The target is a helix-hairpin-helix DNA-binding motif class 1 domain-containing protein from Polyangiaceae, or possibly one domain of it.

Target sequence: MLDGGIADAEVPATAVLPDGRVVLNLASAEDLRRLPGIGPTKAAGILALRMKLKRFRKIEDLRRVKGIGRRSLERLRPLCVVDPP

Starting minibinder: SNQLEEEDNLSDEEAEARANQHLDKVDELIKKNVNGSESEPLDFLKGLSTNVLYFLFAKLYEKYKRESGAAKDMKFMEKVFIKLFDYKEALESQ

Here is the predicted structure of the unmutated complex.
């Protein structure tokens, strides 16, 4: 692998970090379904909300998805980041 | 009241099946109205549950993302769904 040659600007950011956390602003529906309590409907809702907001600015934005309440958010908080590091 | 009568109690499979049933019609409405008013697609979509609408949005987004020349369809679809989700949110706060 030519890791040292062109690794910086041309490698797309991944939606799942090496530690397993999901990047909300890059995630596909499939990536989001990795999260506890996030089935196909809620994953679609997260994508719809991301479209409405243009991007998530804070993890608390997720509470606006129907079916994601405060308890769900607290379970998700350690498992997600909004943007890539 | 009956859990089956509340659209937000649909299983993931039921909500996706209903979205699939409407997908071609909604695609048609988006493309027919892309240079005009949002009223016709909004009027049709307002009758569908939020969970069905989530699936419809996701499926149309993927369709238009892959479809050559559909950037205007995508933007128009997004405008329609933003208004629709605002409408649904307002109903829930009553």
């Amino acid at each position: 692998m030519l890791d040292g040659g062109i690794a910086d600007a041309e490698v797309p950011a991944t939606a799942v970090l090496p530690d397993g956390r999901v990047v909300l602003n890059l995630a596909s529906a499939e990536d989001l379904r990795r999260l506890p309590g996030i089935g196909p409907t809620k994953a679609a809702g997260i994508l719809a909300l991301r479209m409405k907001l243009k991007r998530f600015r804070k993890i608390e934005d997720l509470r606006r998805v129907k079916g994601i309440g405060r308890r769900s958010l607290e379970r998700l908080r350690p498992l997600c980041v909004v943007d890539p590091p | 009241s009956n859990q089956l009568e509340e659209e937000d109690n649909l299983s993931d499979e039921e909500a996706e099946a209903r979205a699939n049933q409407h997908l071609d019609k909604v695609d048609e409405l988006i493309k027919k109205n892309v240079n005009g008013s949002e009223s016709e697609p909004l009027d049709f979509l307002k009758g569908l549950s939020t969970n069905v609408l989530y699936f419809l949005f996701a499926k149309l987004y993927e369709k238009y993302k892959r479809e050559s020349g559909a950037a205007k369809d995508m933007k128009f679809m997004e405008k329609v769904f933003i208004k629709l989700f605002d409408y649904k949110e307002a109903l829930e706060s009553q």

All structures and changes in binding described here are computed predictions, and none has been checked by measurement.

## Variant 1: Tyr54Val/Phe57Tyr

How does the binder fare with Tyr54Val/Phe57Tyr, both in its helix 3?

Result: It ranks far lower, so the starting sequence remains the working design. Tyr54 lies against target Ala44, Gly45, Ala48, Val65 and Lys66, and hydrogen-bonds to the Lys66 backbone. Valine reaches only Ala44. Tyr57 keeps the phenylalanine's contacts with target Leu47, Ala48 and Met51. The binder shifts, giving up contacts at target Pro40, Thr41 and Lys66. The shortened residue 54 is the likelier cause, though the replacements are not tested separately.

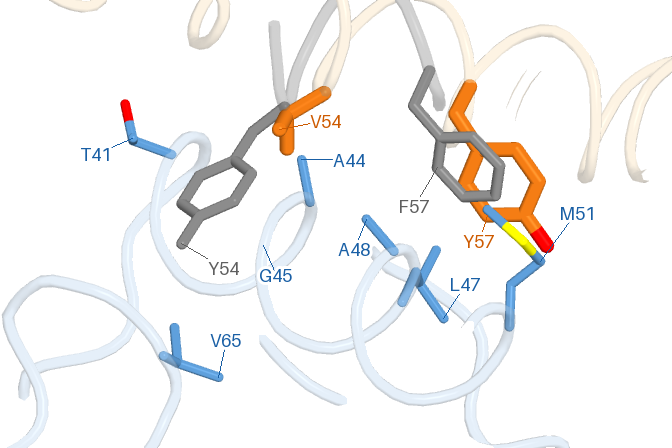
Tyr54Val/Phe57Tyr, with old side chains in gray, new ones in orange and target residues, including Ala44, Ala48, Met51 and Val65, in blue. In every panel, a dashed line is a polar contact in that particular model; a bond that most other predictions lack is treated as absent in the text.

## Variant 2: Ile82Ser

What does Ile82Ser do in helix 4?

Result: This is a predicted gain, and it becomes the working design. Isoleucine rests on target Met51 and Lys52, whereas serine only grazes Lys52. Binder Glu89 also loses its salt bridge to that lysine. A small polar residue may suit this charged neighborhood, but the contacts alone do not explain the gain.

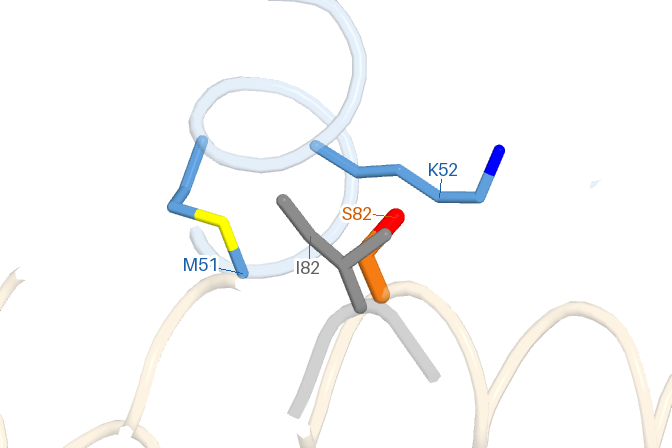
Ile82Ser beside target Met51 and Lys52.

## Variant 3: Tyr54Leu/Phe57Tyr

What happens with Tyr54Leu/Phe57Tyr in helix 3?

Result: The variant is a far poorer predicted binder and is dropped. Leucine covers target Ala44 and Gly45 but misses Ala48, Val65 and Lys66, and it has no hydroxyl for the hydrogen bond. Tyr57 stays on target Ala48 and Met51 and adds Leu47. The binder moves, and its Glu89 loses a salt bridge with target Arg64. Hydrophobicity alone seems insufficient at 54, although Tyr57 may share the blame.

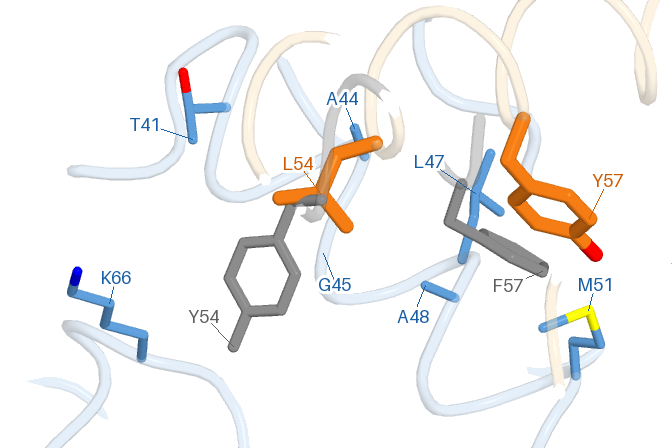
Tyr54Leu/Phe57Tyr near target Ala44, Gly45, Leu47, Met51 and Lys66.

## Variant 4: Tyr54Gln/Glu78Met

How does Tyr54Gln/Glu78Met, in helices 3 and 4, compare?

Result: It underperforms badly in silico and is set aside. Glutamine can donate hydrogen bonds, yet here it touches only target Ala44. Met78 sits against target Met51, as the glutamate does. The binder shifts again, and the salt bridge from its Asp86 to target Lys52 breaks. A flexible polar chain probably cannot replace a flat ring lying over small alanine and glycine residues.

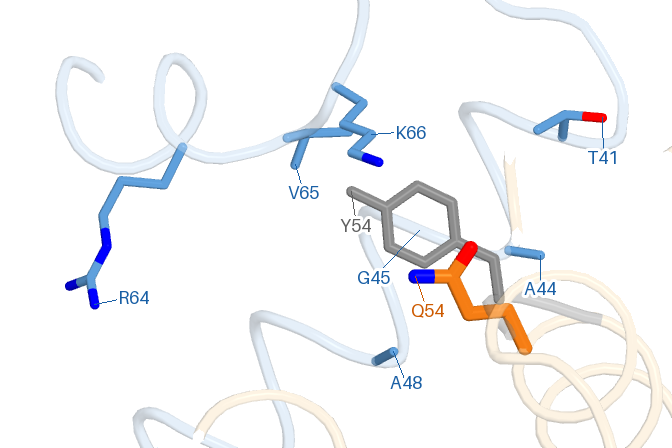
Tyr54Gln among target Ala44, Gly45, Ala48, Val65 and Lys66.

## Variant 5: Tyr61Asp/Ser82Ile

What follows from Tyr61Asp/Ser82Ile, in helices 3 and 4?

Result: The ranking is essentially unchanged, and the working design stands. Neither tyrosine nor aspartate at 61 touches the target consistently. Ile82 regains target Met51 and Lys52, and binder Glu89 again pairs with Lys52. The restored contacts bring no net benefit, though the two replacements could mask each other.

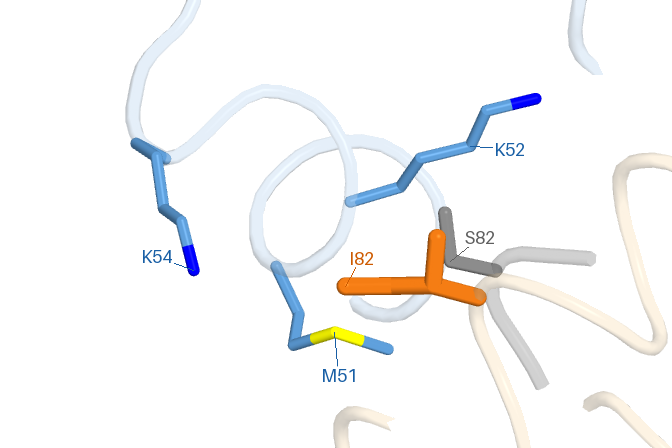
Ser82Ile with target Met51, Lys52 and Lys54.

## Variant 6: Glu92Ile

What is the effect of Glu92Ile, near the end of helix 4?

Result: It is computed to be unfavorable and is not kept. Glu92 forms a salt bridge with Lys66 in a target loop, while isoleucine makes no lasting contact. Since this replacement is made alone, it is good evidence that the charge pair matters.

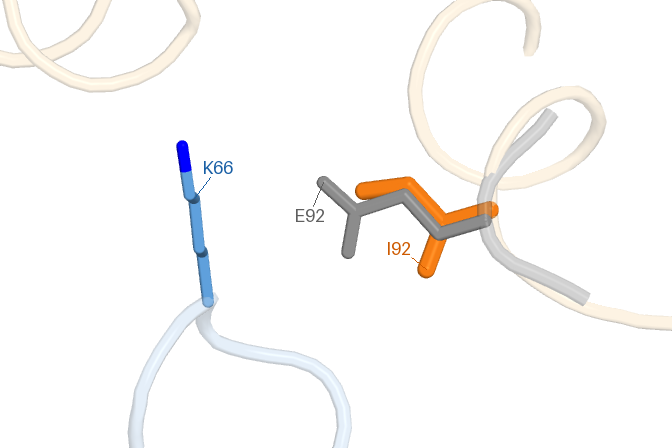
Glu92Ile opposite target Lys66.

## Variant 7: Phe81Trp/Glu89Leu

How does helix 4 respond to Phe81Trp/Glu89Leu?

Result: A large predicted loss leaves the working design as it was. Phe81 only brushes target Met51, whereas tryptophan presses against Ala48, Met51 and Lys52 and hydrogen-bonds to the Ala48 backbone. However, binder Phe85 loses target Ala48, and Leu89 gives up the salt bridge to target Arg64. The lost charge pair, crowding by the larger ring, or both may outweigh the new contacts.

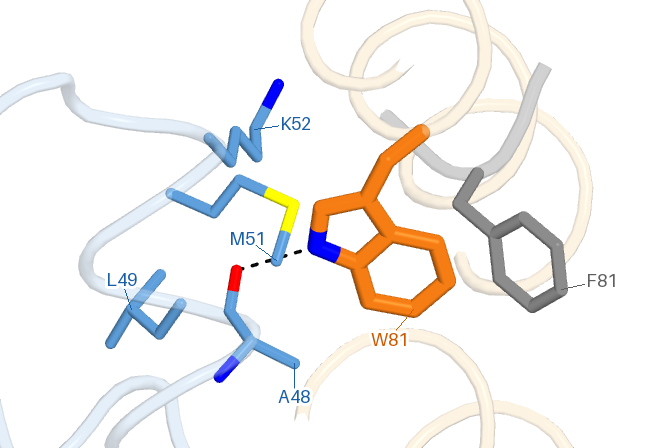
Phe81Trp against target Ala48, Leu49, Met51 and Lys52.

## Variant 8: Glu7Asp/Ala58Val

What comes of Glu7Asp/Ala58Val, in the N-terminal loop and helix 3?

Result: The pair outperforms the working design in silico, and both replacements are carried forward. Residue 7 has no stable target contact in either form. Ala58 scarcely reaches target Ala44, but valine nestles against Ala44 and Leu47. Binder Phe55 now meets target Ala44 too, and binder Tyr61 meets target Met51 as Glu78 leaves it. Better filling of this hydrophobic patch is a plausible explanation, although valine is not tested alone.

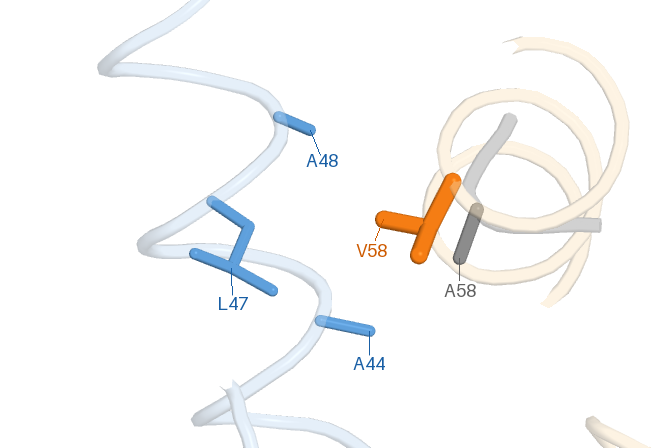
Ala58Val next to target Ala44, Leu47 and Ala48.

## Variant 9: Glu16Ile/Tyr61Asp

Where does Glu16Ile/Tyr61Asp, in helices 1 and 3, place the design?

Result: It ranks far lower and is discarded. No reliable binding arrangement is predicted, so new contacts cannot be read. In the working design, Glu16 has no persistent target contact and Tyr61 rests on target Met51. Aspartate at 61 may cost more than in variant 5, where the tyrosine was not engaged, but Ile16 could also be responsible.

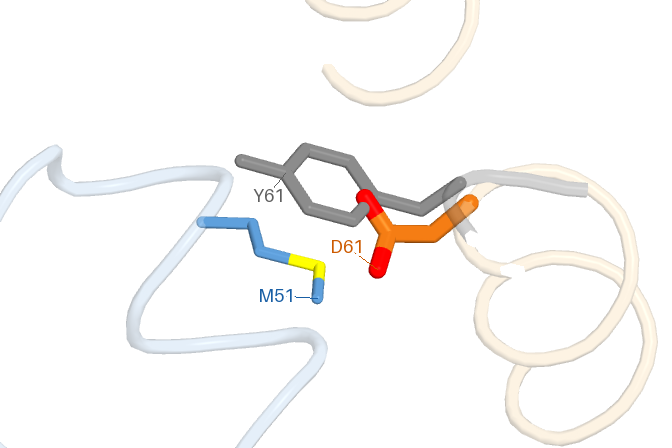
Tyr61Asp near target Met51, with the variant superimposed on the working design's pose.

## Variant 10: Ser39Glu/Glu78Lys

What does Ser39Glu/Glu78Lys do in helices 2 and 4?

Result: It gives a poorer predicted binder, and neither replacement is retained. Residue 39 makes no regular target contact before or after. Glu78 lightly touches target Lys54, a contact that Lys78 lacks. Reversing the charge near a target lysine may weaken electrostatic attraction, though the contacts offer little evidence.

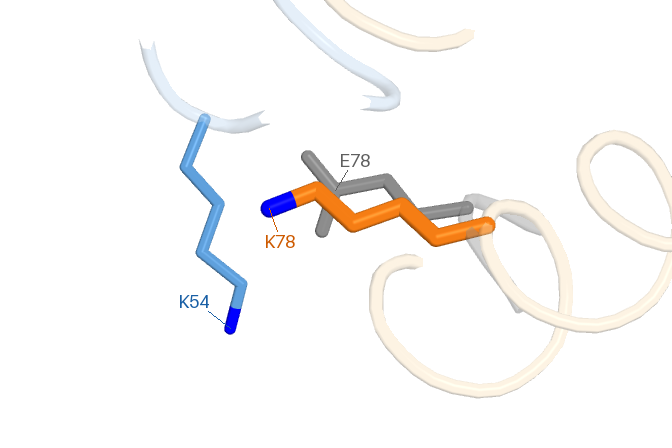
Glu78Lys and target Lys54.

## Variant 11: Ala15Thr/Lys25Glu

How does Ala15Thr/Lys25Glu, both in helix 1, affect the design?

Result: The variant ranks higher and becomes the working design. Threonine at 15 only skims target Thr41, just as alanine does, and residue 25 makes no sustained target contact in either form. The contacts do not account for the gain. A more negative binder might suit this lysine- and arginine-rich target, but that is conjecture.

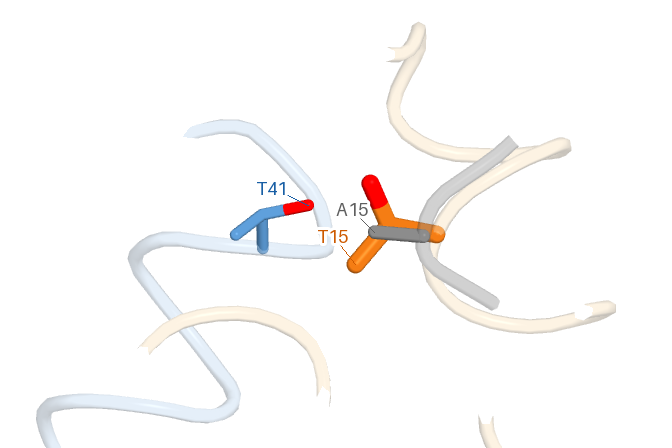
Ala15Thr beside target Thr41.

## Variant 12: Tyr54Leu/Glu92Lys

What happens with Tyr54Leu/Glu92Lys, in helices 3 and 4?

Result: The combination is computed to be strongly unfavorable and is dropped. Leu54 again keeps only target Ala44 and Gly45, losing the hydrogen bond to the Lys66 backbone. Lys92 puts a positive charge near target Lys66 in place of a salt bridge. The binder shifts, and its Thr50 leaves that lysine as well. Both replacements disturb the same target residue, so both probably contribute.

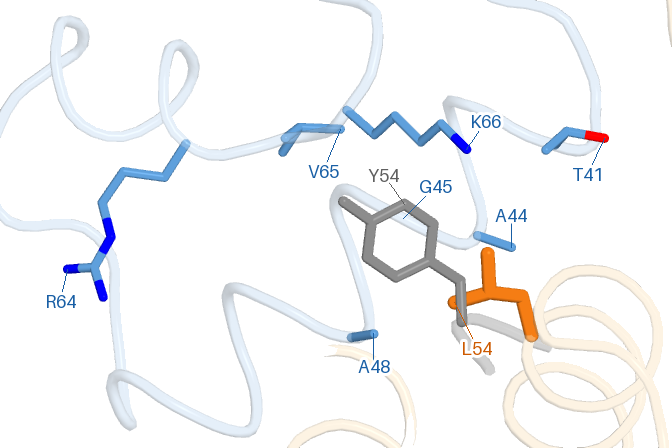
Tyr54Leu among target Ala44, Gly45, Ala48, Val65 and Lys66.

## Variant 13: Phe85Trp

What difference does Phe85Trp make in helix 4?

Result: It ranks about level with the working design, which keeps Phe85. Tryptophan retains the contacts with target Ala48 and Lys52 and extends to Leu49 and Arg64. Its neighbors adjust: binder Phe81 gains target Ala48 while Tyr54 loses it, and binder Phe57 comes off target Lys52. The larger ring appears to redistribute packing without improving it.

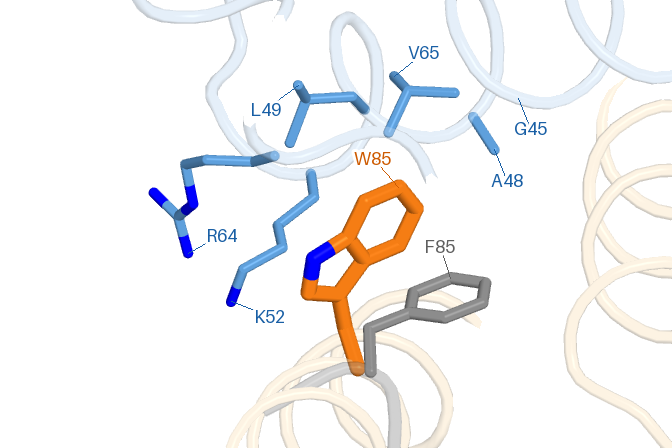
Phe85Trp with target Ala48, Leu49, Lys52 and Arg64.

## Variant 14: Asp12Tyr/Glu89Gln

How does Asp12Tyr/Glu89Gln, in helices 1 and 4, fare?

Result: This is a large predicted loss, and the working design stands. The variant's placement is too uncertain to assign contacts. Asp12 normally lies against target Pro40 and hydrogen-bonds to Thr41, at the start of a helix, where acidic groups are often welcome. Glu89 pairs with target Arg64. Bulky tyrosine may disrupt the first site, and neutral glutamine cannot form the salt bridge at the second.

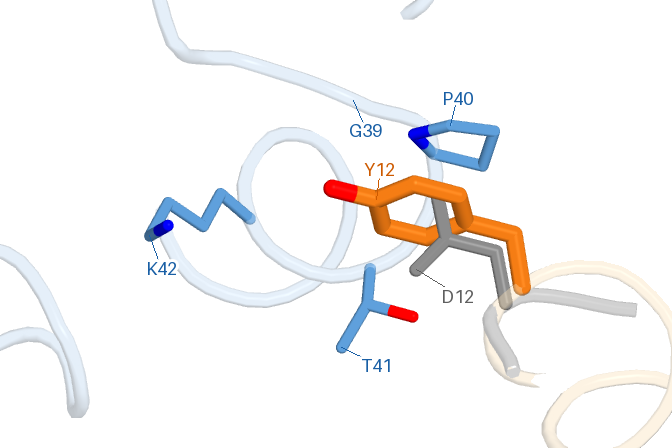
Asp12Tyr near target Gly39, Pro40, Thr41 and Lys42, with the variant superimposed on the working design's pose.

## Variant 15: Ser82Ile

What does Ser82Ile do on its own in helix 4?

Result: It underperforms in silico, so serine stays. Both side chains contact target Lys52, but with isoleucine present, binder Phe85 loses its contact with that lysine. Together with variant 2, this supports serine over isoleucine here, perhaps because it leaves Lys52 more room.

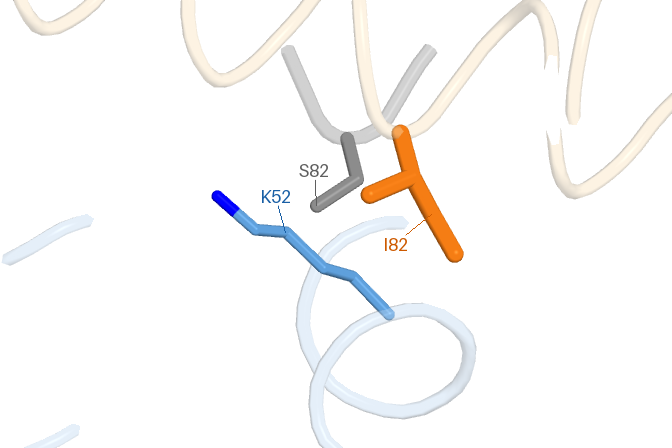
Ser82Ile against target Lys52.

## Variant 16: Thr50Ser/Asn51Asp

What is the effect of Thr50Ser/Asn51Asp in helix 3?

Result: The variant ranks lower and is not adopted. Thr50 leans on target Lys66, which serine, a methyl group smaller, hardly reaches. Asp51 touches target Thr41 as asparagine does. Looser packing or the new charge could be at fault, so adding acid is no guarantee of a predicted gain.

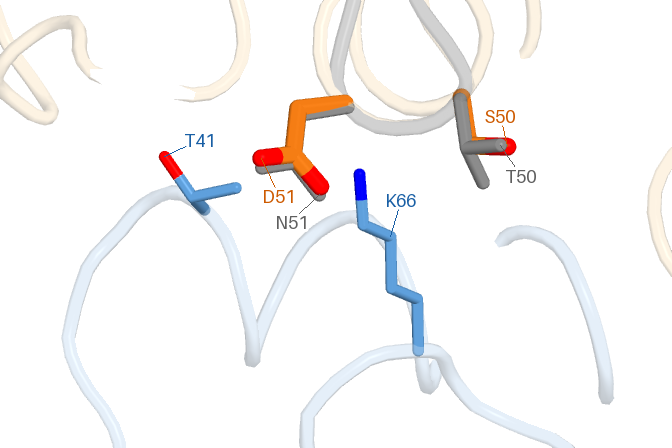
Thr50Ser/Asn51Asp with target Thr41 and Lys66.

## Variant 17: Glu78Ala/Glu89Ile

How does Glu78Ala/Glu89Ile, both in helix 4, compare?

Result: It is a much poorer predicted binder and is set aside. Glu78 now forms a salt bridge with target Lys54, and Glu89 lies along target Arg64 and pairs with its charge. Ala78 has no lasting contact, and Ile89 only grazes the arginine. Losing these charge pairs is the likely cause.

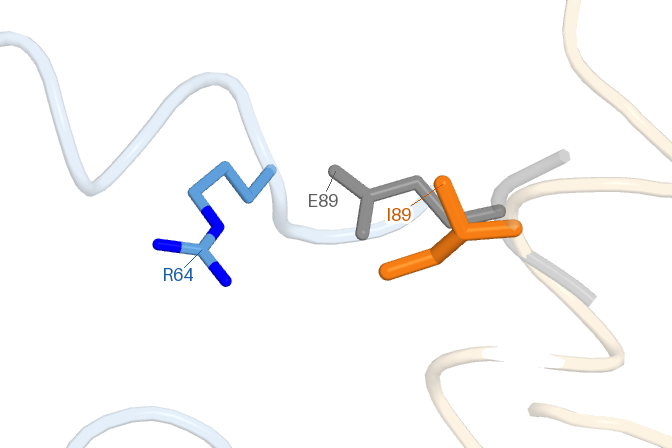
Glu89Ile beside target Arg64.

## What the predictions favor

The best design overall is variant 11, carrying Glu7Asp/Ala15Thr/Lys25Glu/Ala58Val/Ile82Ser. It ranks far higher than the start, and its interface is predicted with confidence.

Final sequence: SNQLEEDDNLSDEETEARANQHLDEVDELIKKNVNGSESEPLDFLKGLSTNVLYFLFVKLYEKYKRESGAAKDMKFMEKVFSKLFDYKEALESQ

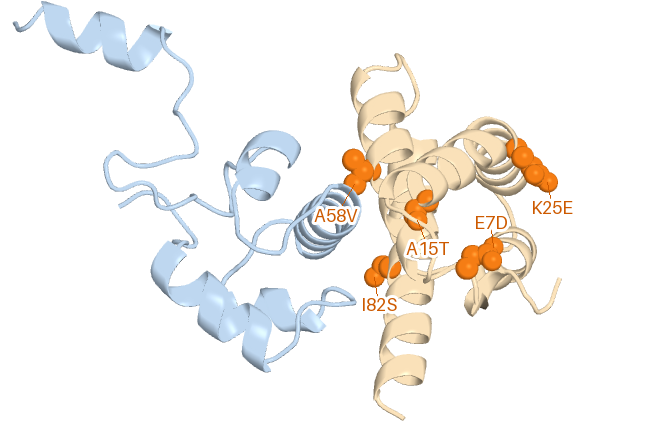
The whole final complex, with the target in pale blue, the binder in pale orange and side chains that differ from the start as orange spheres.

The predictions favor a hydrophobic center on helix 3. Binder Tyr54 spans target Ala44, Gly45, Ala48 and Val65 and hydrogen-bonds to the Lys66 backbone. Every variant replacing it ranks far lower and shifts the binder, though each carries a second replacement. Aromatic residues at binder positions 55, 57, 61 and 85, with valine at 58, cover the surrounding target surface from Pro40 to Lys52. Serine is preferred to isoleucine at 82.

Around that center, the predictions favor acids facing the target's basic residues: binder Asp8 and Glu92 with Lys66, Glu78 with Lys54, Asp86 with Lys52 and Arg64, and Glu89 with Arg64. Glu92 is the only one tested alone. Binder Asp12 and Asn51 meet target Thr41, and binder Thr50 supports target Lys66.

The predictions argue against shrinking Tyr54, neutralizing or reversing the interface acids, and adding bulk merely to make more contacts.